Biochemist: The target is glycine cleavage system H protein, with this sequence: MTTMYTPDHEWINIEDHEAATVGITLHAQDALGDVVFVDLPEVGRSFKKGEVAGVVESVKAAADIYMPVSGEVVEVNEALRADPSLANSDPLGNGWFFKVHVADMAEFEQLMDGPAYDVLVKNG

The starting binder is a nanobody, numbered sequentially rather than by an antibody scheme: QWQLVESGGGLVQAGGSLRLSCTASGFTVSDKLMAWYRQTAGNEREWVAFITPDGETGYAKSVKGRFTISRDNAKNTVYLQMNSLKPEDTAVYYCATQNDTRTVIHPNLYWGQGTPVTVSS

Structure prediction before any mutation:
């Protein structure tokens, strides 16, 4: 199990040959405030790294969710669509956004690891 | 007016070294998170390294142990020392910093013009 991070505060996690799971970090949900709406990508659509894959909307802001790595969306979190507050209450668990079949594992390995991300948010 | 000017790129053989420089004007480099990114044709820019105001550093896995980011506050300059270069390090290298006018979660990055690096096999 390996979790990597983007400077846009997305996390992406891969467990044992599974599709990668994508969500927003504790820092992101704290900065956004109460999430009231999510726009998740269509299952079956492919994205390039850095392309907008979704939108999260809170009471004080809307923000794009960028695709951390190139790949095809294979699942979206319907529970999150029905209850956007999961992004606040459990952002690293049940508040996940979508799952991706990763096209290029080199892109995943080039992301920030936990220690690097922790330094980034401590100074941000 | 902020300005970032990269220099030091060029052609080098695999196994060689280069030192990139990024000189800033309009702000003090030690007050900002400074970063290096790189870009190959047809791809998005990818993160390489950063240095924080406190002097803490972070590196992408592909360059850790080979590249070192540093700064010289007297010259208002950030460096990227690149050792043990490989053909896959071939890219345009960009110096970047976070602009103070950013969204709630997304950094607004300010970029230099880039300096090309070619590593031949």
């Amino acid at each position: 199990m390996t979790t990597m991070y983007t400077p846009d505060h997305e996390w992406i996690n891969i467990e044992d040959h599974e599709a990668a799971t994508v969500g927003i970090t504790l820092h992101a949900q704290d900065a956004l405030g109460d999430v009231v709406f999510v726009d998740l990508p269509e299952v079956g659509r492919s994205f390039k790294k850095g392309e907008v894959a979704g939108v999260v909307e809170s009471v004080k802001a809307a923000a794009d969710i960028y695709m951390p790595v190139s790949g095809e969306v294979v699942e979206v979190n319907e529970a999150l669509r029905a209850d956007p507050s999961l992004a606040n209450s459990d952002p690293l668990g049940n508040g996940w956004f979508f799952k991706v079949h990763v096209a290029d594992m080199a892109e995943f390995e080039q992301l920030m690891d936990g220690p690097a991300y922790d330094v980034l948010v401590k100074n941000g | 007016q902020w300005q970032l000017v990269e220099s030091g790129g060029g052609l080098v053989q695999a196994g060689g070294s280069l030192r990139l420089s990024c000189t800033a004007s309009g702000f003090t480099v030690s007050d900002k998170l400074m970063a290096w990114y790189r870009q190959t044709a047809g791809n998005e820019r990818e993160w390489v390294a950063f240095i924080t105001p406190d002097g803490e550093t972070g590196y992408a896995k592909s360059v850790k142990g080979r590249f070192t980011i540093s700064r010289d506050n007297a010259k208002n300059t950030v460096y990227l020392q690149m050792n043990s270069l490989k053909p896959e390090d071939t890219a345009v290298y960009y110096c970047a910093t976070q602009n103070d006018t950013r969204t709630v979660i997304h950094p607004n990055l300010y970029w230099g013009q880039g300096t090309p690096v070619t590593v031949s096999s």

Where does it sit?

Structural biologist: Its CDR3 meets the target around D8, L32 and A63, while CDR2 and the framework meet the largely helical stretch from E109 to N123. Nothing here is assayed; every structure and effect on binding is a prediction.

Biochemist: In CDR3, H106 touches target D8 and Y66 and hydrogen-bonds to D8 and the D64 backbone. Does H to N at position 106 gain or lose affinity?

Structural biologist: It loses a great deal of predicted affinity, and no reliable complex emerges. Asparagine may be too small to replace the ring's packing.

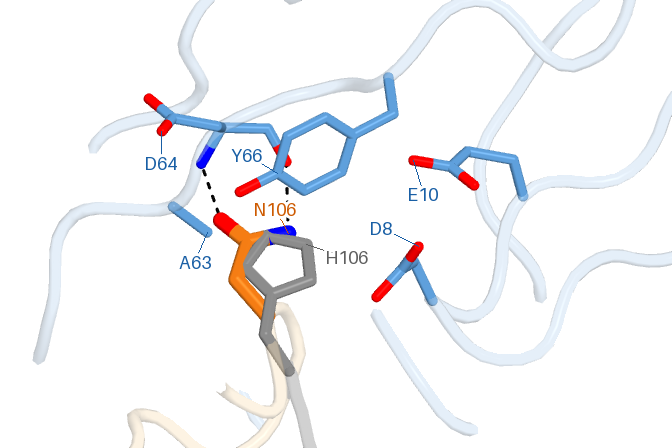
H to N at position 106, with the old side chain gray, the new one orange, and target residues including D8, D64 and Y66 blue. The close-ups each come from a single predicted structure, whose polar contacts are dashed; only those that persist from model to model count as bonds in the text.

Biochemist: In CDR2, F50 rests against target M112, A116, V119 and L120. Does F to N at position 50 enhance binding?

Structural biologist: No, predicted binding drops sharply, leaving the binder's placement uncertain. A small polar amide probably suits this hydrophobic patch poorly.

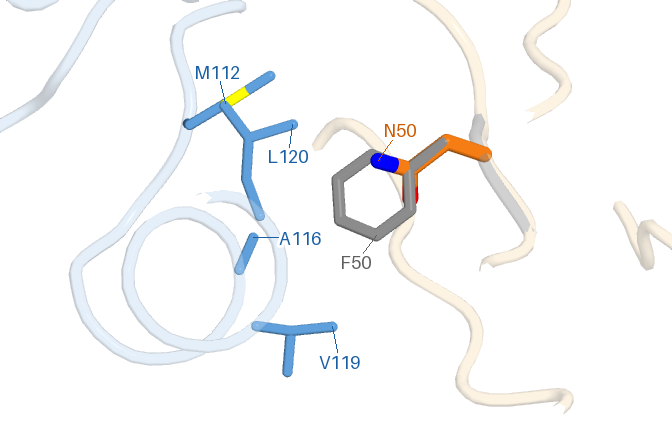
F to N at position 50, overlaid on the parent's pose, near target M112, V119 and L120.

Biochemist: P107 in CDR3 touches target D8. Does P to I at position 107 give the target a stronger partner?

Structural biologist: No, a far weaker one is predicted, with no dependable arrangement. Isoleucine's branching next to the backbone may disturb the loop.

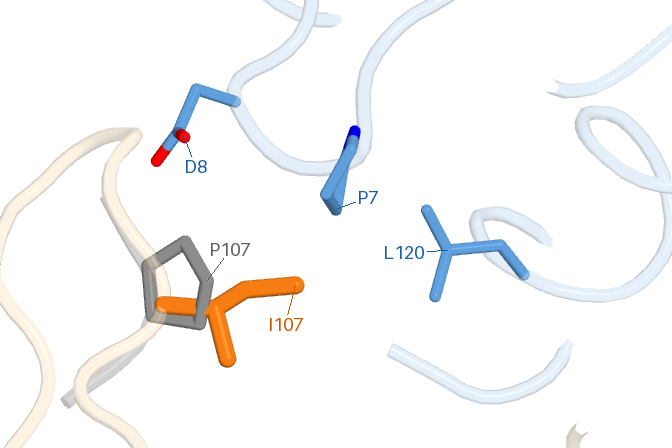
P to I at position 107, near target P7, D8 and L120.

Biochemist: Back at the hydrophobic patch under binder F50, does F to Y at position 50 bind less well than the parent?

Structural biologist: Yes, far less well in the prediction, without a settled placement. The added hydroxyl may be costly to bury.

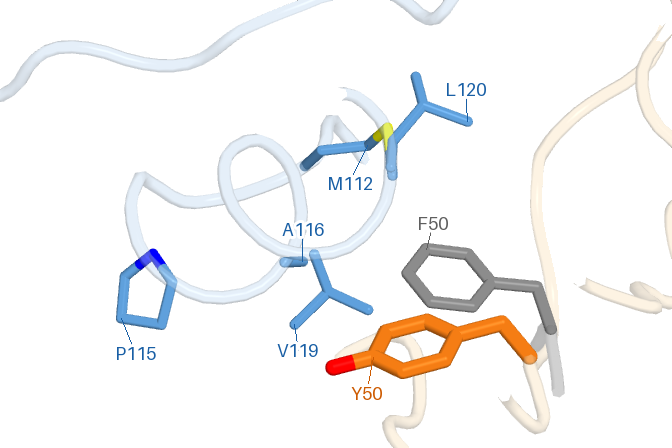
F to Y at position 50, near target M112, A116 and V119.

Biochemist: E56 in CDR2 contacts target V119, K122 and N123; V104 in CDR3 touches target A31, L32 and A61. Tell me whether affinity rises or falls with E to A at position 56, V to T at position 104 and, beside target Y66, H to W at position 106.

Structural biologist: Predicted affinity falls steeply. The new contacts are uncertain, and no single edit can be blamed.

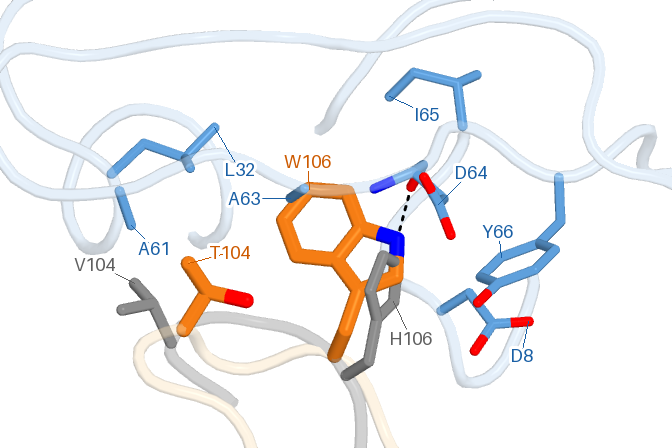
H to W at position 106 and V to T at position 104, near target D8, L32 and Y66.

Biochemist: Binder E56 forms a salt bridge with target K122 and a hydrogen bond with N123. Does E to Y at position 56 enhance binding?

Structural biologist: No, it greatly reduces modelled binding, and no clear complex results. Losing the charge pair is a plausible cause.

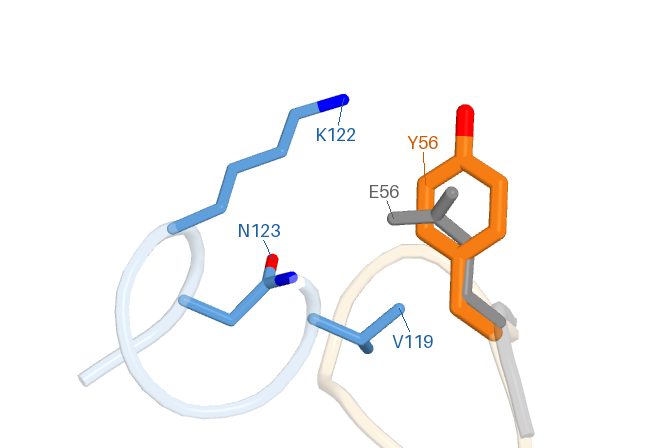
E to Y at position 56, near target V119, K122 and N123.

Biochemist: Does V to R at position 104, where valine meets target A31, L32 and A61, make a stronger partner?

Structural biologist: No, a much weaker one is expected, with its position unresolved. A long, charged side chain probably fits this nonpolar surface badly.

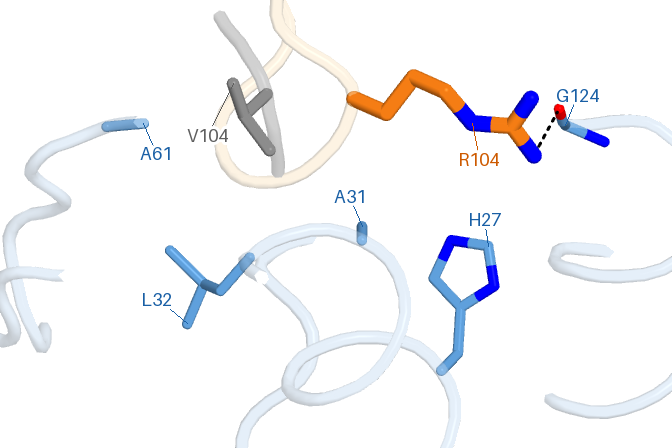
V to R at position 104, near target A31, L32 and A61.

Biochemist: H to V at position 106 replaces the ring beside target D8 and Y66. Does that variant bind less well?

Structural biologist: Yes, predicted binding is far weaker, with no trustworthy geometry. Valine offers neither a ring nor side-chain hydrogen bonds, which may explain it.

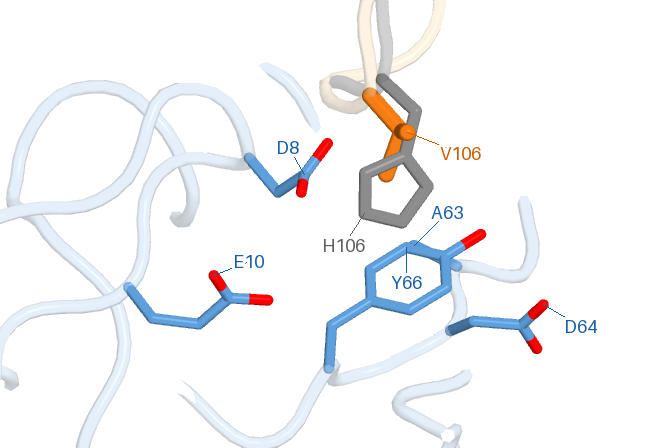
H to V at position 106, near target D8, D64 and Y66.

Biochemist: Consider F to R at position 50, E to D at position 56 and V to Y at position 104, where the parent touches target M112, K122 and L32 respectively. Does this variant gain or lose affinity?

Structural biologist: It loses heavily in the prediction, and cannot be placed reliably. Charge on the hydrophobic patch, a shorter acid or extra bulk could each contribute.

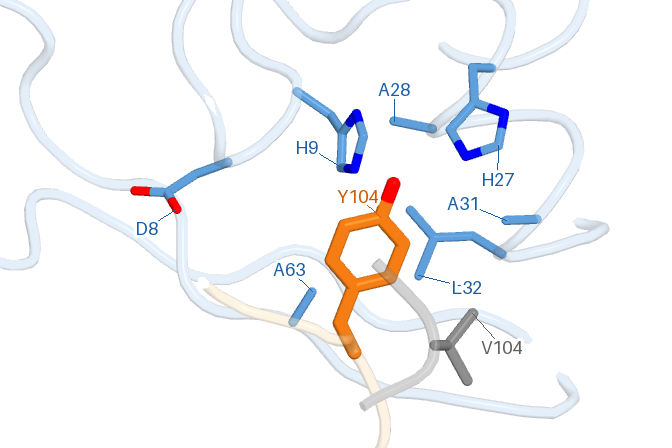
V to Y at position 104, near target A28, A31 and L32.

Biochemist: G58 in CDR2 makes no consistent target contact. Does G to A at position 58 enhance binding?

Structural biologist: Yes, it enhances predicted binding, and this variant becomes the parent. A58 touches target A116, and binder P107 gains contact with target P7. The methyl probably fills a small gap and may steady the backbone.

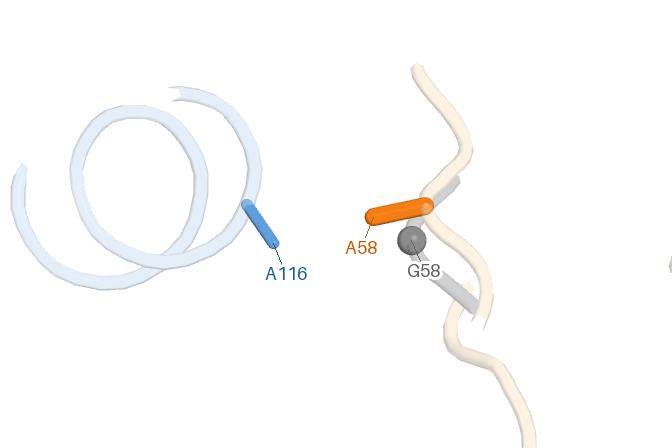
G to A at position 58, near target A116.

Biochemist: On this parent, does H to Y at position 106, changing the ring against target D8 and Y66, make a stronger partner?

Structural biologist: No, a far weaker one is predicted, with no convincing fit. A ring alone seems insufficient; histidine's size and nitrogens probably matter.

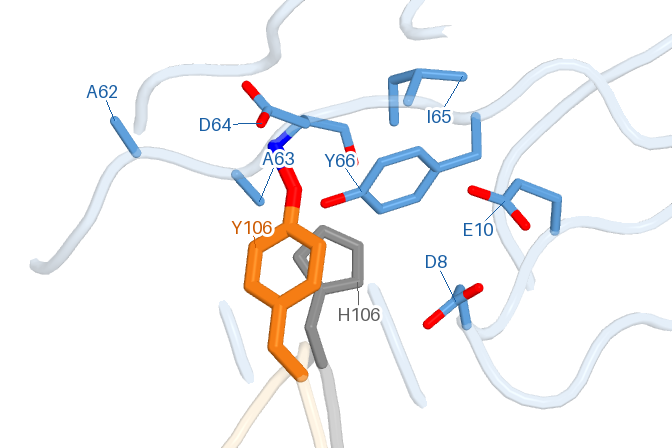
H to Y at position 106, near target D8, D64 and Y66.

Biochemist: With A58 in the binder, does H to N at position 106, again beside target D8, D64 and Y66, bind less well than the parent?

Structural biologist: Yes, far less well, as modelled. N106 keeps the hydrogen bond to the target's D64 backbone and touches A63, but loses D8 and Y66. Binder V104 also loses target L32 and A61, suggesting that histidine helps seat the loop.

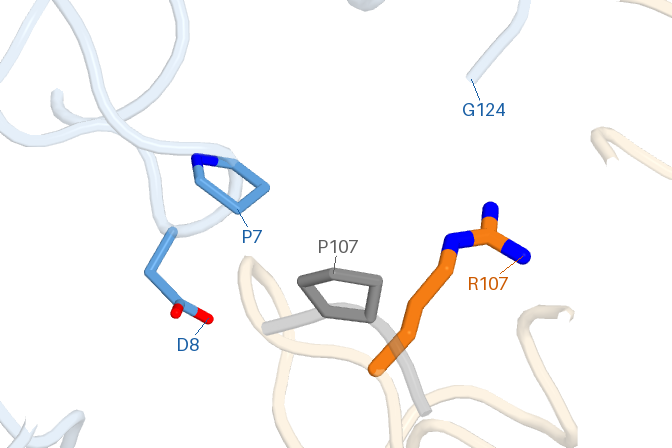
P to R at position 107, near target P7, D8 and G124.

Biochemist: Before going on, the variant that precedes that one in order is P to R at position 107, on the same parent, where proline touches target P7 and D8. Does it gain or lose affinity?

Structural biologist: It loses predicted affinity. R107 gives up both contacts and only grazes target G124, so arginine apparently gains nothing from the target's acidic D8.

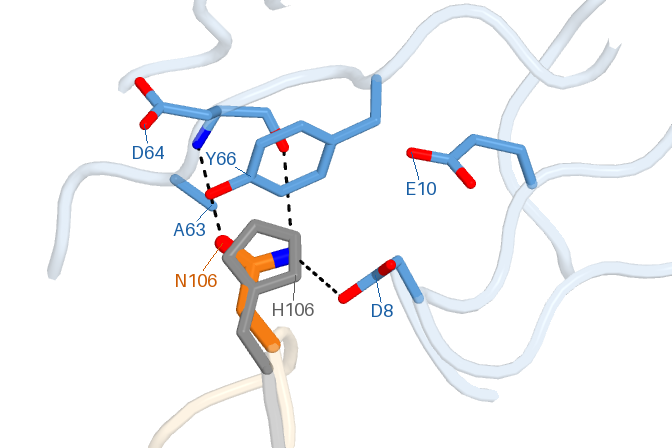
H to N at position 106, near target D8, A63, D64 and Y66.

Biochemist: T52 in CDR2 touches target N123. I105 in CDR3 lies against target A28, L32 and A63, with a backbone hydrogen bond to H9. Is binding enhanced by T to L at position 52, I to T at position 105 and, beside target P7 and D8, P to H at position 107?

Structural biologist: No, predicted binding is greatly reduced, and the interface is undefined. Threonine may weaken hydrophobic packing, but the edits cannot be separated.

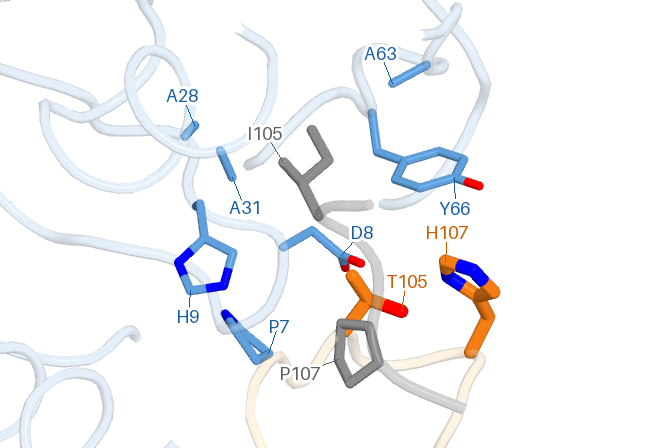
I to T at position 105 and P to H at position 107, overlaid on the parent's pose, near target D8, H9 and A28.

Biochemist: Does T to I at position 52 alone, beside target N123, make a stronger partner?

Structural biologist: Yes, a stronger one is predicted, and it becomes the parent, retaining A58. I52 keeps target N123 and reaches V119, probably extending the hydrophobic contact. Binder L33 now touches target N123, and binder D54 forms a salt bridge with target K122.

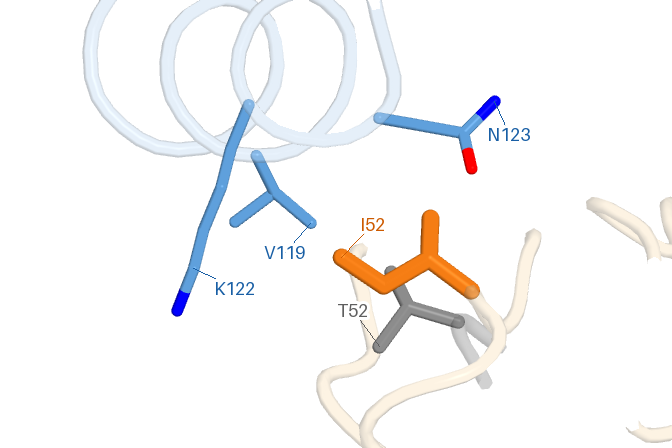
T to I at position 52, near target V119, K122 and N123.

Biochemist: In this parent, F50 touches target M112, V119 and L120; V104 touches target A31, L32 and A61; and P107 touches target P7 and D8. Does a variant with F to I at position 50, V to P at position 104 and P to L at position 107 bind less well?

Structural biologist: No, it is predicted to bind better, and all three edits are kept. I50 touches target V119 and L120, P104 touches target A31 and A61, and L107 touches target P7 with a backbone hydrogen bond to D8. Binder W47 and Q98 gain hydrogen bonds to the target's Q110 backbone and N123 respectively, and binder A58 reaches target V119. Binder K61 loses its salt bridge to target E109, and binder H106 its hydrogen bond to target D8. The interface may settle differently, but no edit earns individual credit.

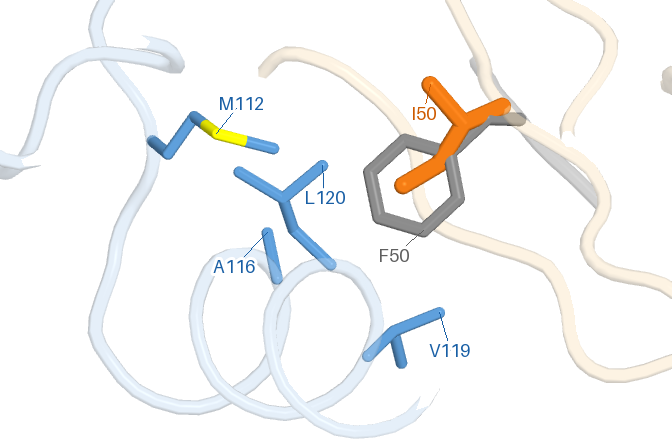
F to I at position 50, near target M112, V119 and L120.

Biochemist: Which design is best overall?

Structural biologist: That variant, predicted to bind far better than the start: QWQLVESGGGLVQAGGSLRLSCTASGFTVSDKLMAWYRQTAGNEREWVAIIIPDGETAYAKSVKGRFTISRDNAKNTVYLQMNSLKPEDTAVYYCATQNDTRTPIHLNLYWGQGTPVTVSS

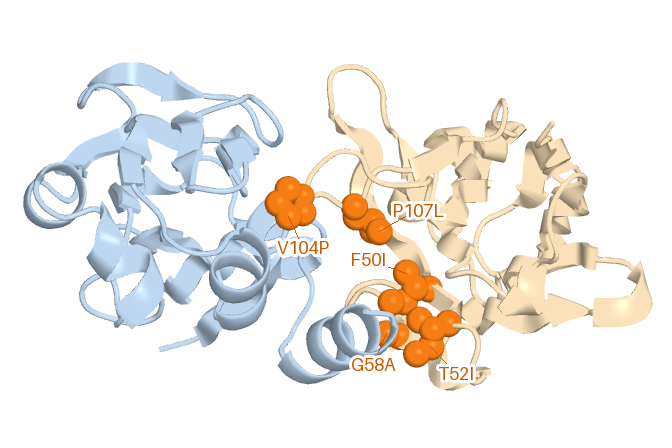
The final complex, with the target pale blue, the binder pale orange and side chains that differ from the start as orange spheres.

Biochemist: What does this target want from a binder?

Structural biologist: Against the target helix bearing A116, V119 and L120, the predictions favor nonpolar binder residues, I50, I52 and a small A58, with acidic E56 facing target K122. In CDR3 they favor histidine at 106 beside hydrophobic I105, although the latter is never edited alone. Binder I50, P104 and L107 are supported only as a set. The predictions disfavor asparagine or tyrosine at 50, tyrosine at 56, arginine at 104, isoleucine or arginine at 107, and every replacement tried for H106.